# Designing a minibinder against a Rap1a immunity protein domain

The target is a Rap1a immunity protein domain-containing protein from Sphingomonadales.

Target sequence: MRAPLLALPFALLAASPAPAAQPGGSAFMFESGTSLLAKCRNKAPEYGLACTAYIVGVVDGIRKDLFIGRGRQVCWPDRMSADDARRTVVAYLERWPDQRRSPASVLVSVALNDRYPCQK

Starting binder sequence: SKEERIAELNAQLNGAIHDRMMLNPKAHKLQDRGKALQAKIEKGEVPNEEEGEAEVARIVAEILKKIAQMGELRKIEAELEKQIAELQAQ

Predicted complex (target, then binder):
Amino acid sequence: MRAPLLALPFALLAASPAPAAQPGGSAFMFESGTSLLAKCRNKAPEYGLACTAYIVGVVDGIRKDLFIGRGRQVCWPDRMSADDARRTVVAYLERWPDQRRSPASVLVSVALNDRYPCQK
Amino acid sequence: SKEERIAELNAQLNGAIHDRMMLNPKAHKLQDRGKALQAKIEKGEVPNEEEGEAEVARIVAEILKKIAQMGELRKIEAELEKQIAELQAQ
């Protein structure tokens, strides 16, 4: 006798809800995850440069904040390459399309913290 | 100043958004682990079915906790957005 305990629990996270348009409210940011991903997917060299430059700029901005005693601790490798950062961010944006409307700078941070978490 | 308060509230809002978004991949990783364990139980591939079912229940409880945490962060985000909008209207 074994009840199929919680036989449906693994439908708790919907596979692909298409959210309604979200109300505005956050401060203006230059890039969303949507616009950043579009640049990163474009094969033209100027968009690849824009994609990489934006991501590296956010990384440097976060590290500058830590250098001056502000901001949250990160555990990203000191020698993380621009290409590693780009691949990590793009993979994250592709995996989680419902997050793309958020500011790209937040999503860069989330993607890298997901890839390189601080252990305990 | 008003501008300094708006900047501080925006920083708090972005932090709450970040924290909520970090919970989503963690919950999905738990879901993948639970699905894999449930499949093994159904195939009789676990040494102790009772222990396997208990572990599935623990995984589900942790997923539900993360879903609740994400809901609380959405409430915090909504309140911060309201406060920012009120200051901007002044």

All structures and outcomes here come from a structure prediction model's assessment of the interface, with nothing measured in the laboratory.

## The middle of helix 1

The first variant carries H28I, replacing a binder histidine that rests against target L13 and W96. Predicted affinity is lower than for the reference, the best design so far, which is still the starting binder. The model cannot place the variant reliably, so any explanation is tentative, but a branched side chain may be a poor substitute for a flat ring beside tryptophan.

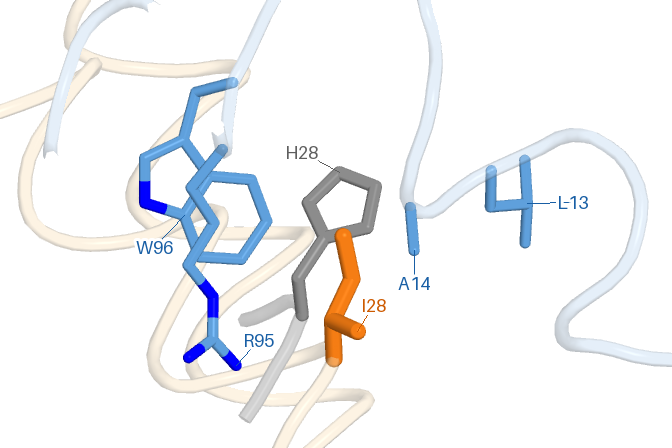
H28I near target L13 and W96, with the old side chain in gray, the new one in orange and target residues in blue. Only one of the repeated predictions is pictured each time, with dashes for its possible hydrogen bonds; a bond that most other predictions lack is treated as absent in the text.

In H18F+N24H, the outgoing H18 lies against target S109 and V110 and hydrogen-bonds to N113, while binder N24 only grazes target W96 and Q99. The pair gives higher predicted affinity and becomes the reference. F18 gives up the hydrogen bond but adds target R72 to its packing, and H24 meets target A18, P19 and W96. Both rings plausibly cover more surface, although their contributions cannot be separated.

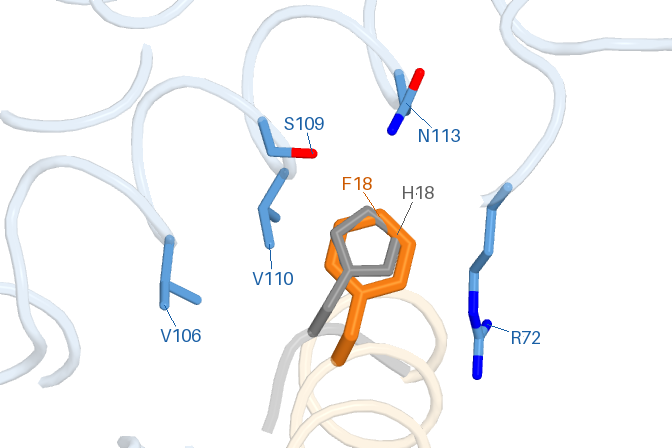
H18F beside target R72, S109, V110 and N113.

M21D+P25N alters a methionine touching target A21, V106, L107 and V110, and a proline touching target W96 and D114. Predicted affinity falls, and both edits are dropped. No dependable complex emerges. Burying a charged aspartate among nonpolar residues is the likelier problem, though this variant alone cannot show that.

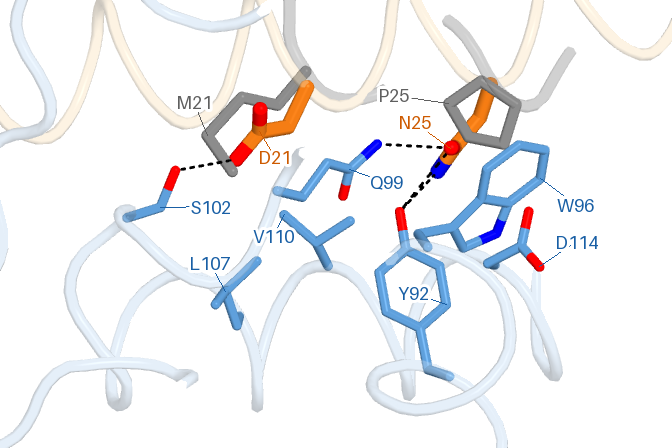
M21D+P25N among target W96, L107, V110 and D114.

D32Q removes an aspartate that just brushes target R95. The result is lower predicted affinity, so D32 stays. The binding position becomes uncertain. Attraction to the arginine may matter, but so slight a contact does not establish the cause.

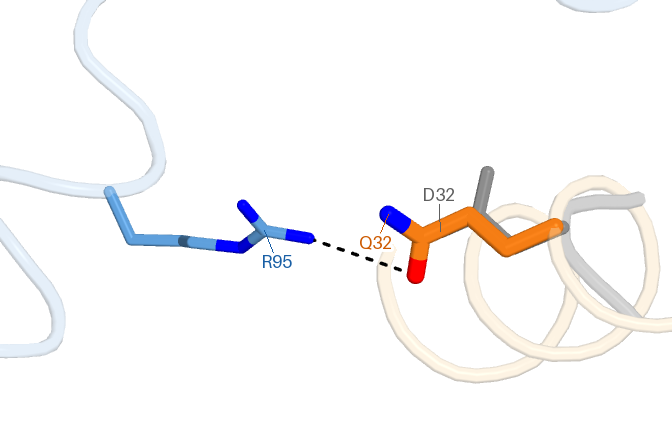
D32Q near target R95.

## Contacts along both helices

V56F enlarges a helix 2 valine that touches target L6. Predicted affinity is about the same, and the edit is not kept. The ring reaches target F10 while binder V60 loses it, which suggests an exchange of contacts with no net benefit.

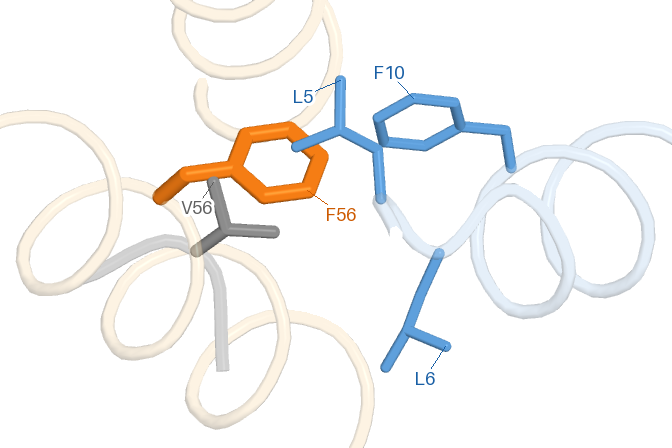
V56F near target L5, L6 and F10.

N10S+G15S changes an asparagine at the fringe of target S26 and a glycine whose backbone hydrogen-bonds to target R72. With predicted affinity essentially unchanged, the reference stands. S10 bonds to the backbone of target G24, and S15 adds a side-chain bond to R72. Such bonds may do little more than replace bonds to water.

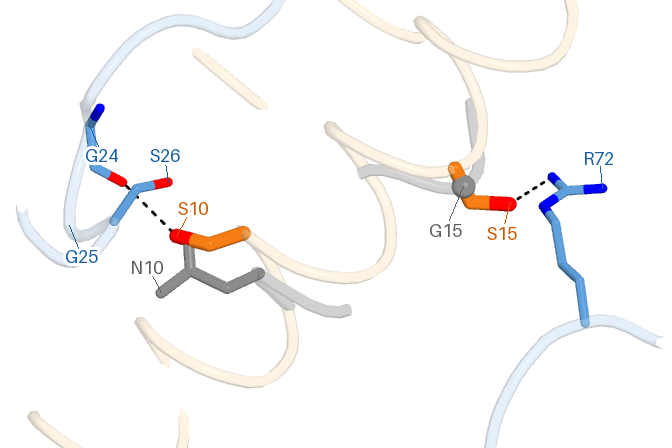
N10S+G15S beside target G24, S26 and R72.

Q88H edits a glutamine with no lasting target contact. Predicted affinity holds level, and the edit is set aside. Histidine finds no stable partner either, which probably explains the indifference.

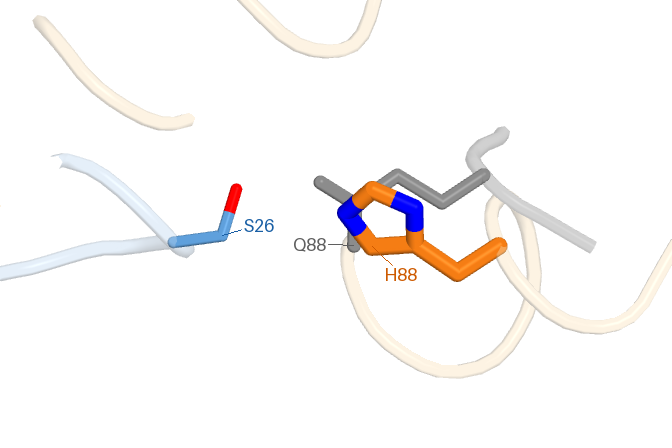
Q88H near target S26.

M21L replaces the methionine lying against target A21, V106, L107 and V110. This time predicted affinity is higher, and L21 enters the reference. The binder shifts, with leucine against target Q99, L107 and V110, and binder N14 and I17 now on target V106. A compact hydrophobic side chain seems to seat the helix better, consistent with aspartate being unsuitable here.

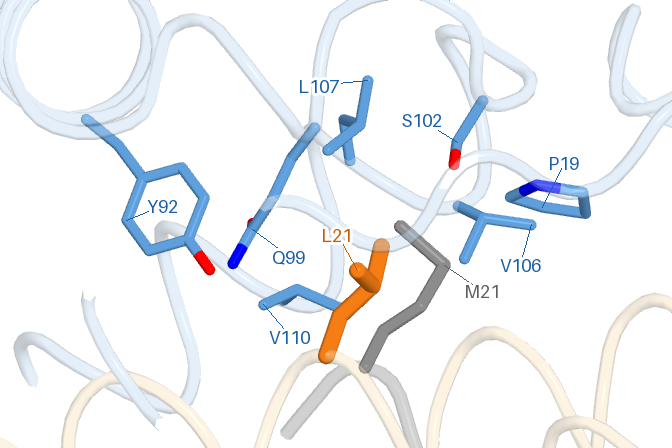
M21L among target Q99, V106, L107 and V110.

In Q31Y+E81K, the glutamine being replaced touches target F10 and L13, and the glutamate skims target Q22. The variant matches the reference in predicted affinity and is not adopted. Y31 trades target L13 for L6, while K81 meets target G24 and forms a backbone-to-backbone hydrogen bond with G25. The contacts do not explain why these additions bring no gain.

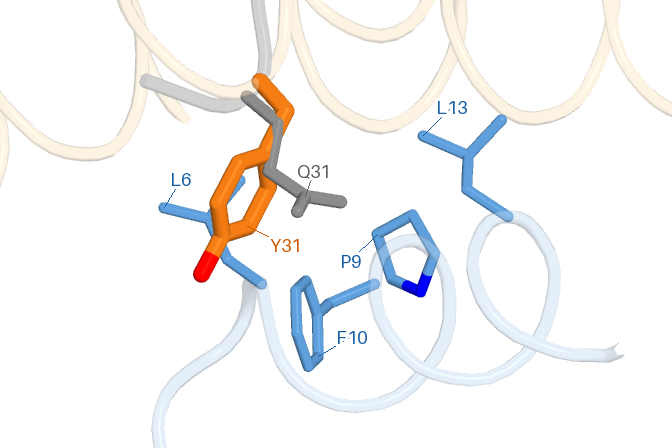
Q31Y beside target L6, F10 and L13.

E81D shortens the same glutamate near target Q22. Predicted affinity hardly moves, so E81 remains. Aspartate touches target P23 and hydrogen-bonds to S26, suggesting that this loop accommodates different polar side chains about equally.

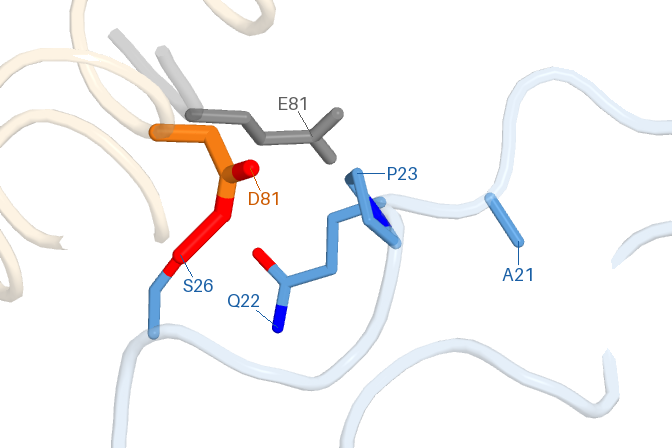
E81D near target Q22, P23 and S26.

R74K swaps an arginine that has no consistent target partner. No real change in predicted affinity follows, and the reference is retained. Lysine keeps the charge and likewise makes no steady contact, so little effect is to be expected.

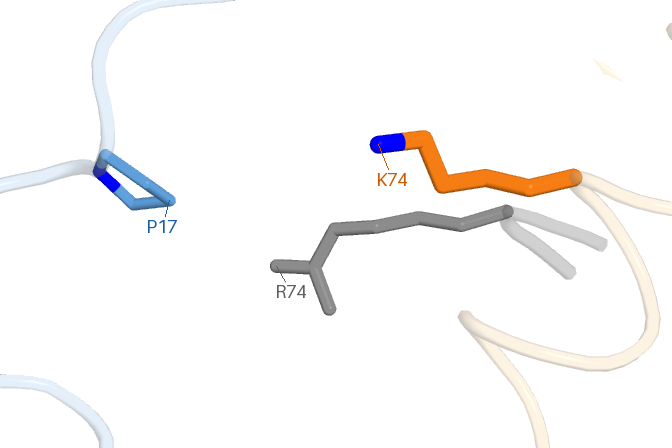
R74K near target P17.

## The patch around target W96 and the neighboring helix

P25N now comes alone, replacing the proline against target W96 and D114. Predicted affinity is much higher, making this the new reference. N25 hydrogen-bonds to target Y92 and lies against Y92 and D114, while binder I84 reaches target G25 and S26. Asparagine probably suits these polar neighbors, and removing a mid-helix proline may also relieve strain. The result points to M21D as the liability in the earlier pair, although the reference has changed since then.

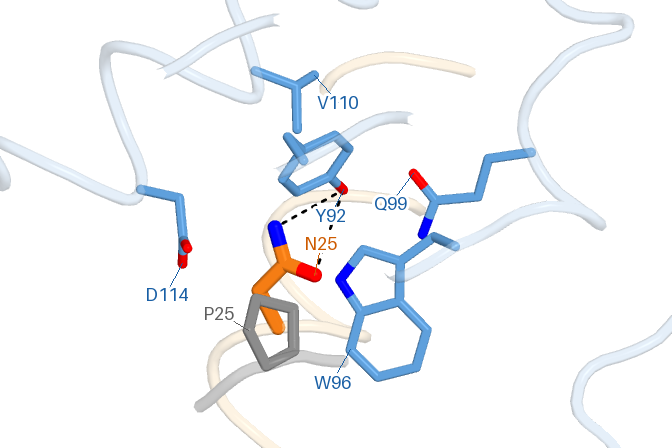
P25N among target Y92, W96 and D114.

N25D+E81F replaces that asparagine, bonded to target Y92, and a glutamate that now touches target G24 and G25 and shares a backbone hydrogen bond with G25. The pair has lower predicted affinity and is discarded. D25 loses the Y92 bond and brings negative charge close to target D114. F81 moves to target A21 and P23, without the backbone bond. Charge repulsion is a plausible cause, but either edit could contribute.

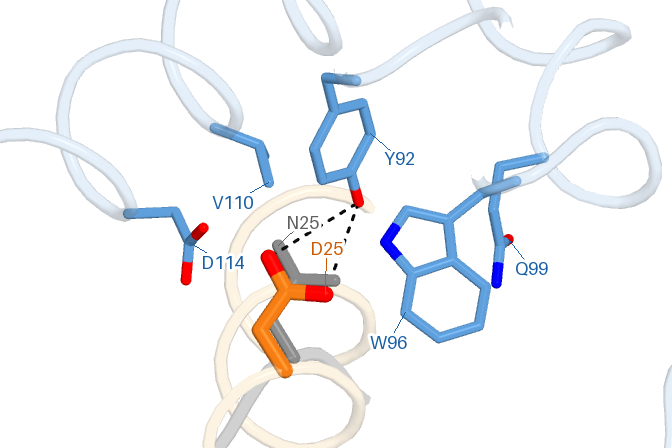
N25D beside target Y92 and D114.

H28L+E53W changes the histidine against target L13 and W96, along with a glutamate in marginal contact with target M1 and L6. Predicted affinity drops, leaving the reference in place. L28 keeps only W96, W53 touches target A3, and binder H24 loses a hydrogen bond to target Q99. As with isoleucine, the missing ring at position 28 may be responsible, although the tryptophan edit clouds the comparison.

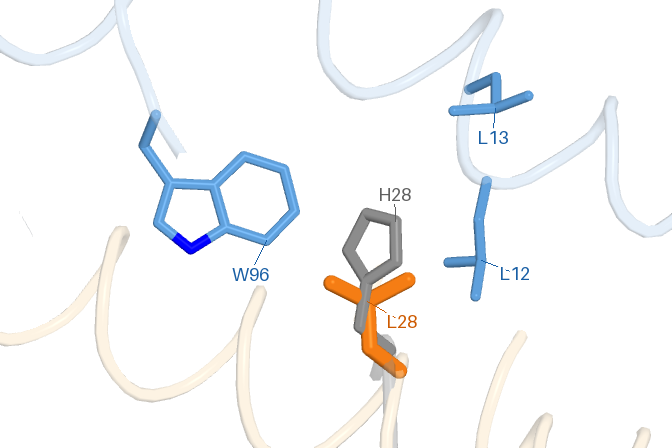
H28L near target L13 and W96.

V56F returns, with the valine now touching target L6 and F10. Again predicted affinity is similar, and valine stays. Phenylalanine lies on target L5, and binder I63 loses target F10. Extra bulk here appears only to rearrange the packing.

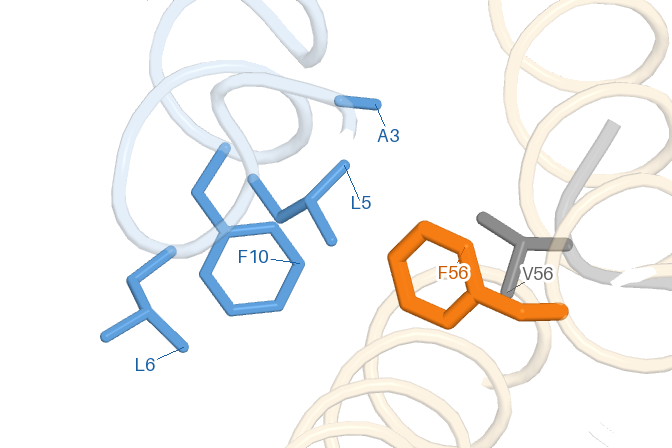
V56F near target L5, L6 and F10.

N25S+E42A replaces the asparagine beside target Y92 and D114 and a glutamate with no regular target contact. The variant is comparable in predicted affinity and is not carried forward. S25 hydrogen-bonds to target D114 instead of Y92, and A42 has no steady partner. Position 25 therefore seems to need a small, neutral hydrogen-bonding side chain more than one particular bond.

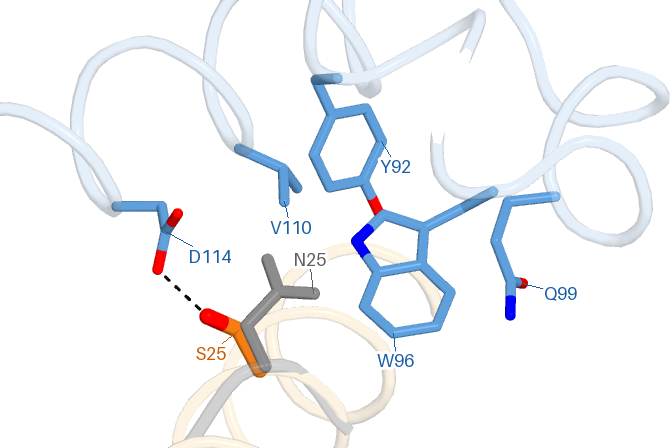
N25S beside target Y92 and D114.

## The target loop from G24 to M29 and the interface flanks

N10Q+E81K edits an asparagine touching target A27 and the glutamate on target G24 and G25. Predicted affinity rises, and both edits join the reference. Q10 spans target S26, A27 and M29 and hydrogen-bonds to the A27 backbone. K81 keeps the backbone bond to G25, and binder A85 gains target G24. Glutamine's longer reach is an attractive explanation, especially as E81K brought no gain alongside Q31Y, but neither edit is tested alone.

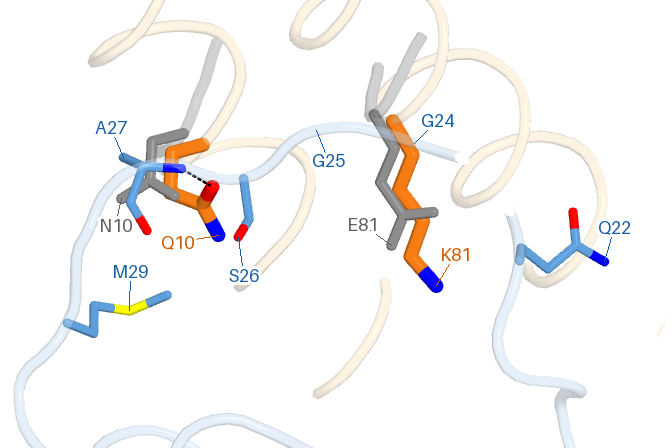
N10Q+E81K along target G24, G25, S26, A27 and M29.

H28F+K35R replaces the histidine on target L13 and W96 and a lysine on target L6. The reference stays, as predicted affinity is much the same. F28 preserves both contacts, and R35 touches target F10. Set beside the isoleucine and leucine variants, this suggests that a flat ring is what matters at position 28.

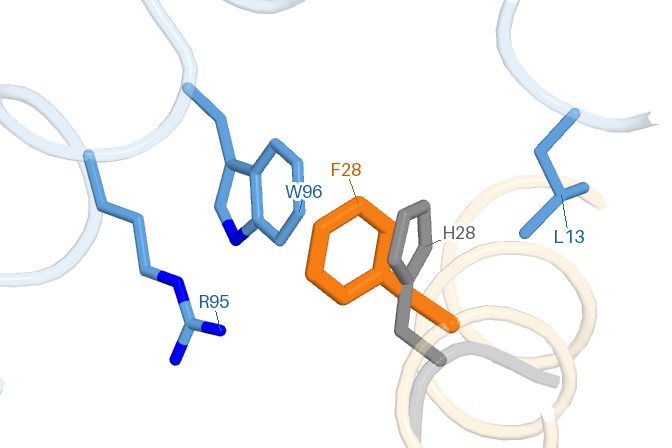
H28F beside target L13 and W96.

N14V replaces an asparagine resting on target V106. Predicted affinity is much lower, and N14 is retained. Valine contacts target F28 instead, while binder Q10 loses its packing on target S26 and A27 and its bond to the A27 backbone. The branched side chain probably disturbs how this part of the helix meets the loop.

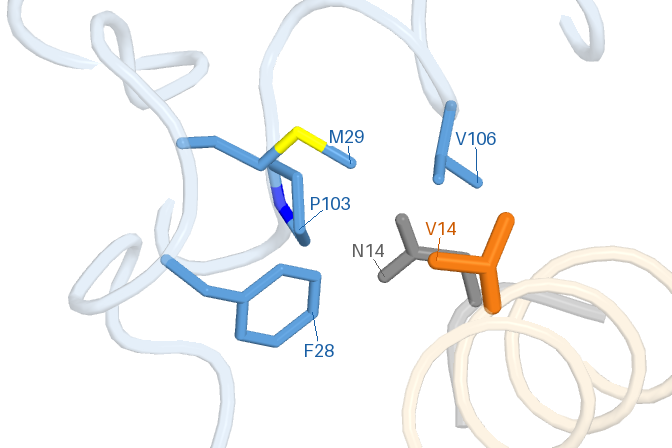
N14V near target F28 and V106.

## The complete interface

The best design overall carries N10Q+H18F+M21L+N24H+P25N+E81K. Its predicted affinity is much higher than that of the starting binder, and its interface is modelled with confidence.

Final binder sequence: SKEERIAELQAQLNGAIFDRLMLHNKAHKLQDRGKALQAKIEKGEVPNEEEGEAEVARIVAEILKKIAQMGELRKIEAELKKQIAELQAQ

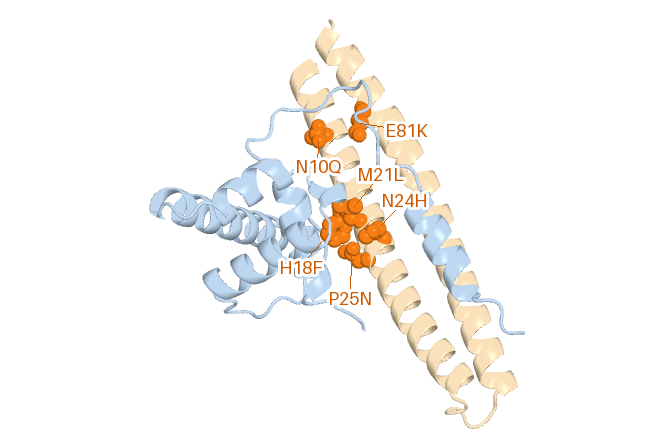
The final complex, with the target in pale blue, the binder in pale orange and side chains that differ from the start as orange spheres.

## What the target wants from a binder

The predictions favor an interface carried mainly by helix 1. At its center, binder F18, L21 and M22 surround target V110 with nonpolar side chains, with leucine preferred to methionine at 21. Beside target W96, the favored design has histidine at binder position 24 and a ring, histidine or phenylalanine, at 28. Binder position 25 does best with asparagine or serine, able to bond to target Y92 or D114. Binder D19 and K29 form salt bridges with target R72 and D114, respectively, though neither is tested by an edit.

At the target loop, the predictions favor binder Q10 together with K81, both bonding to the target's backbone, and N14 nearby on target V106. Edits at binder positions 56, 74 and 88 make little difference.

The choices to avoid are proline at binder position 25, valine at 14, isoleucine at 28 and glutamine in place of D32. Aspartate at 21 or 25 and leucine at 28 also look unfavorable, although each appears only alongside another edit.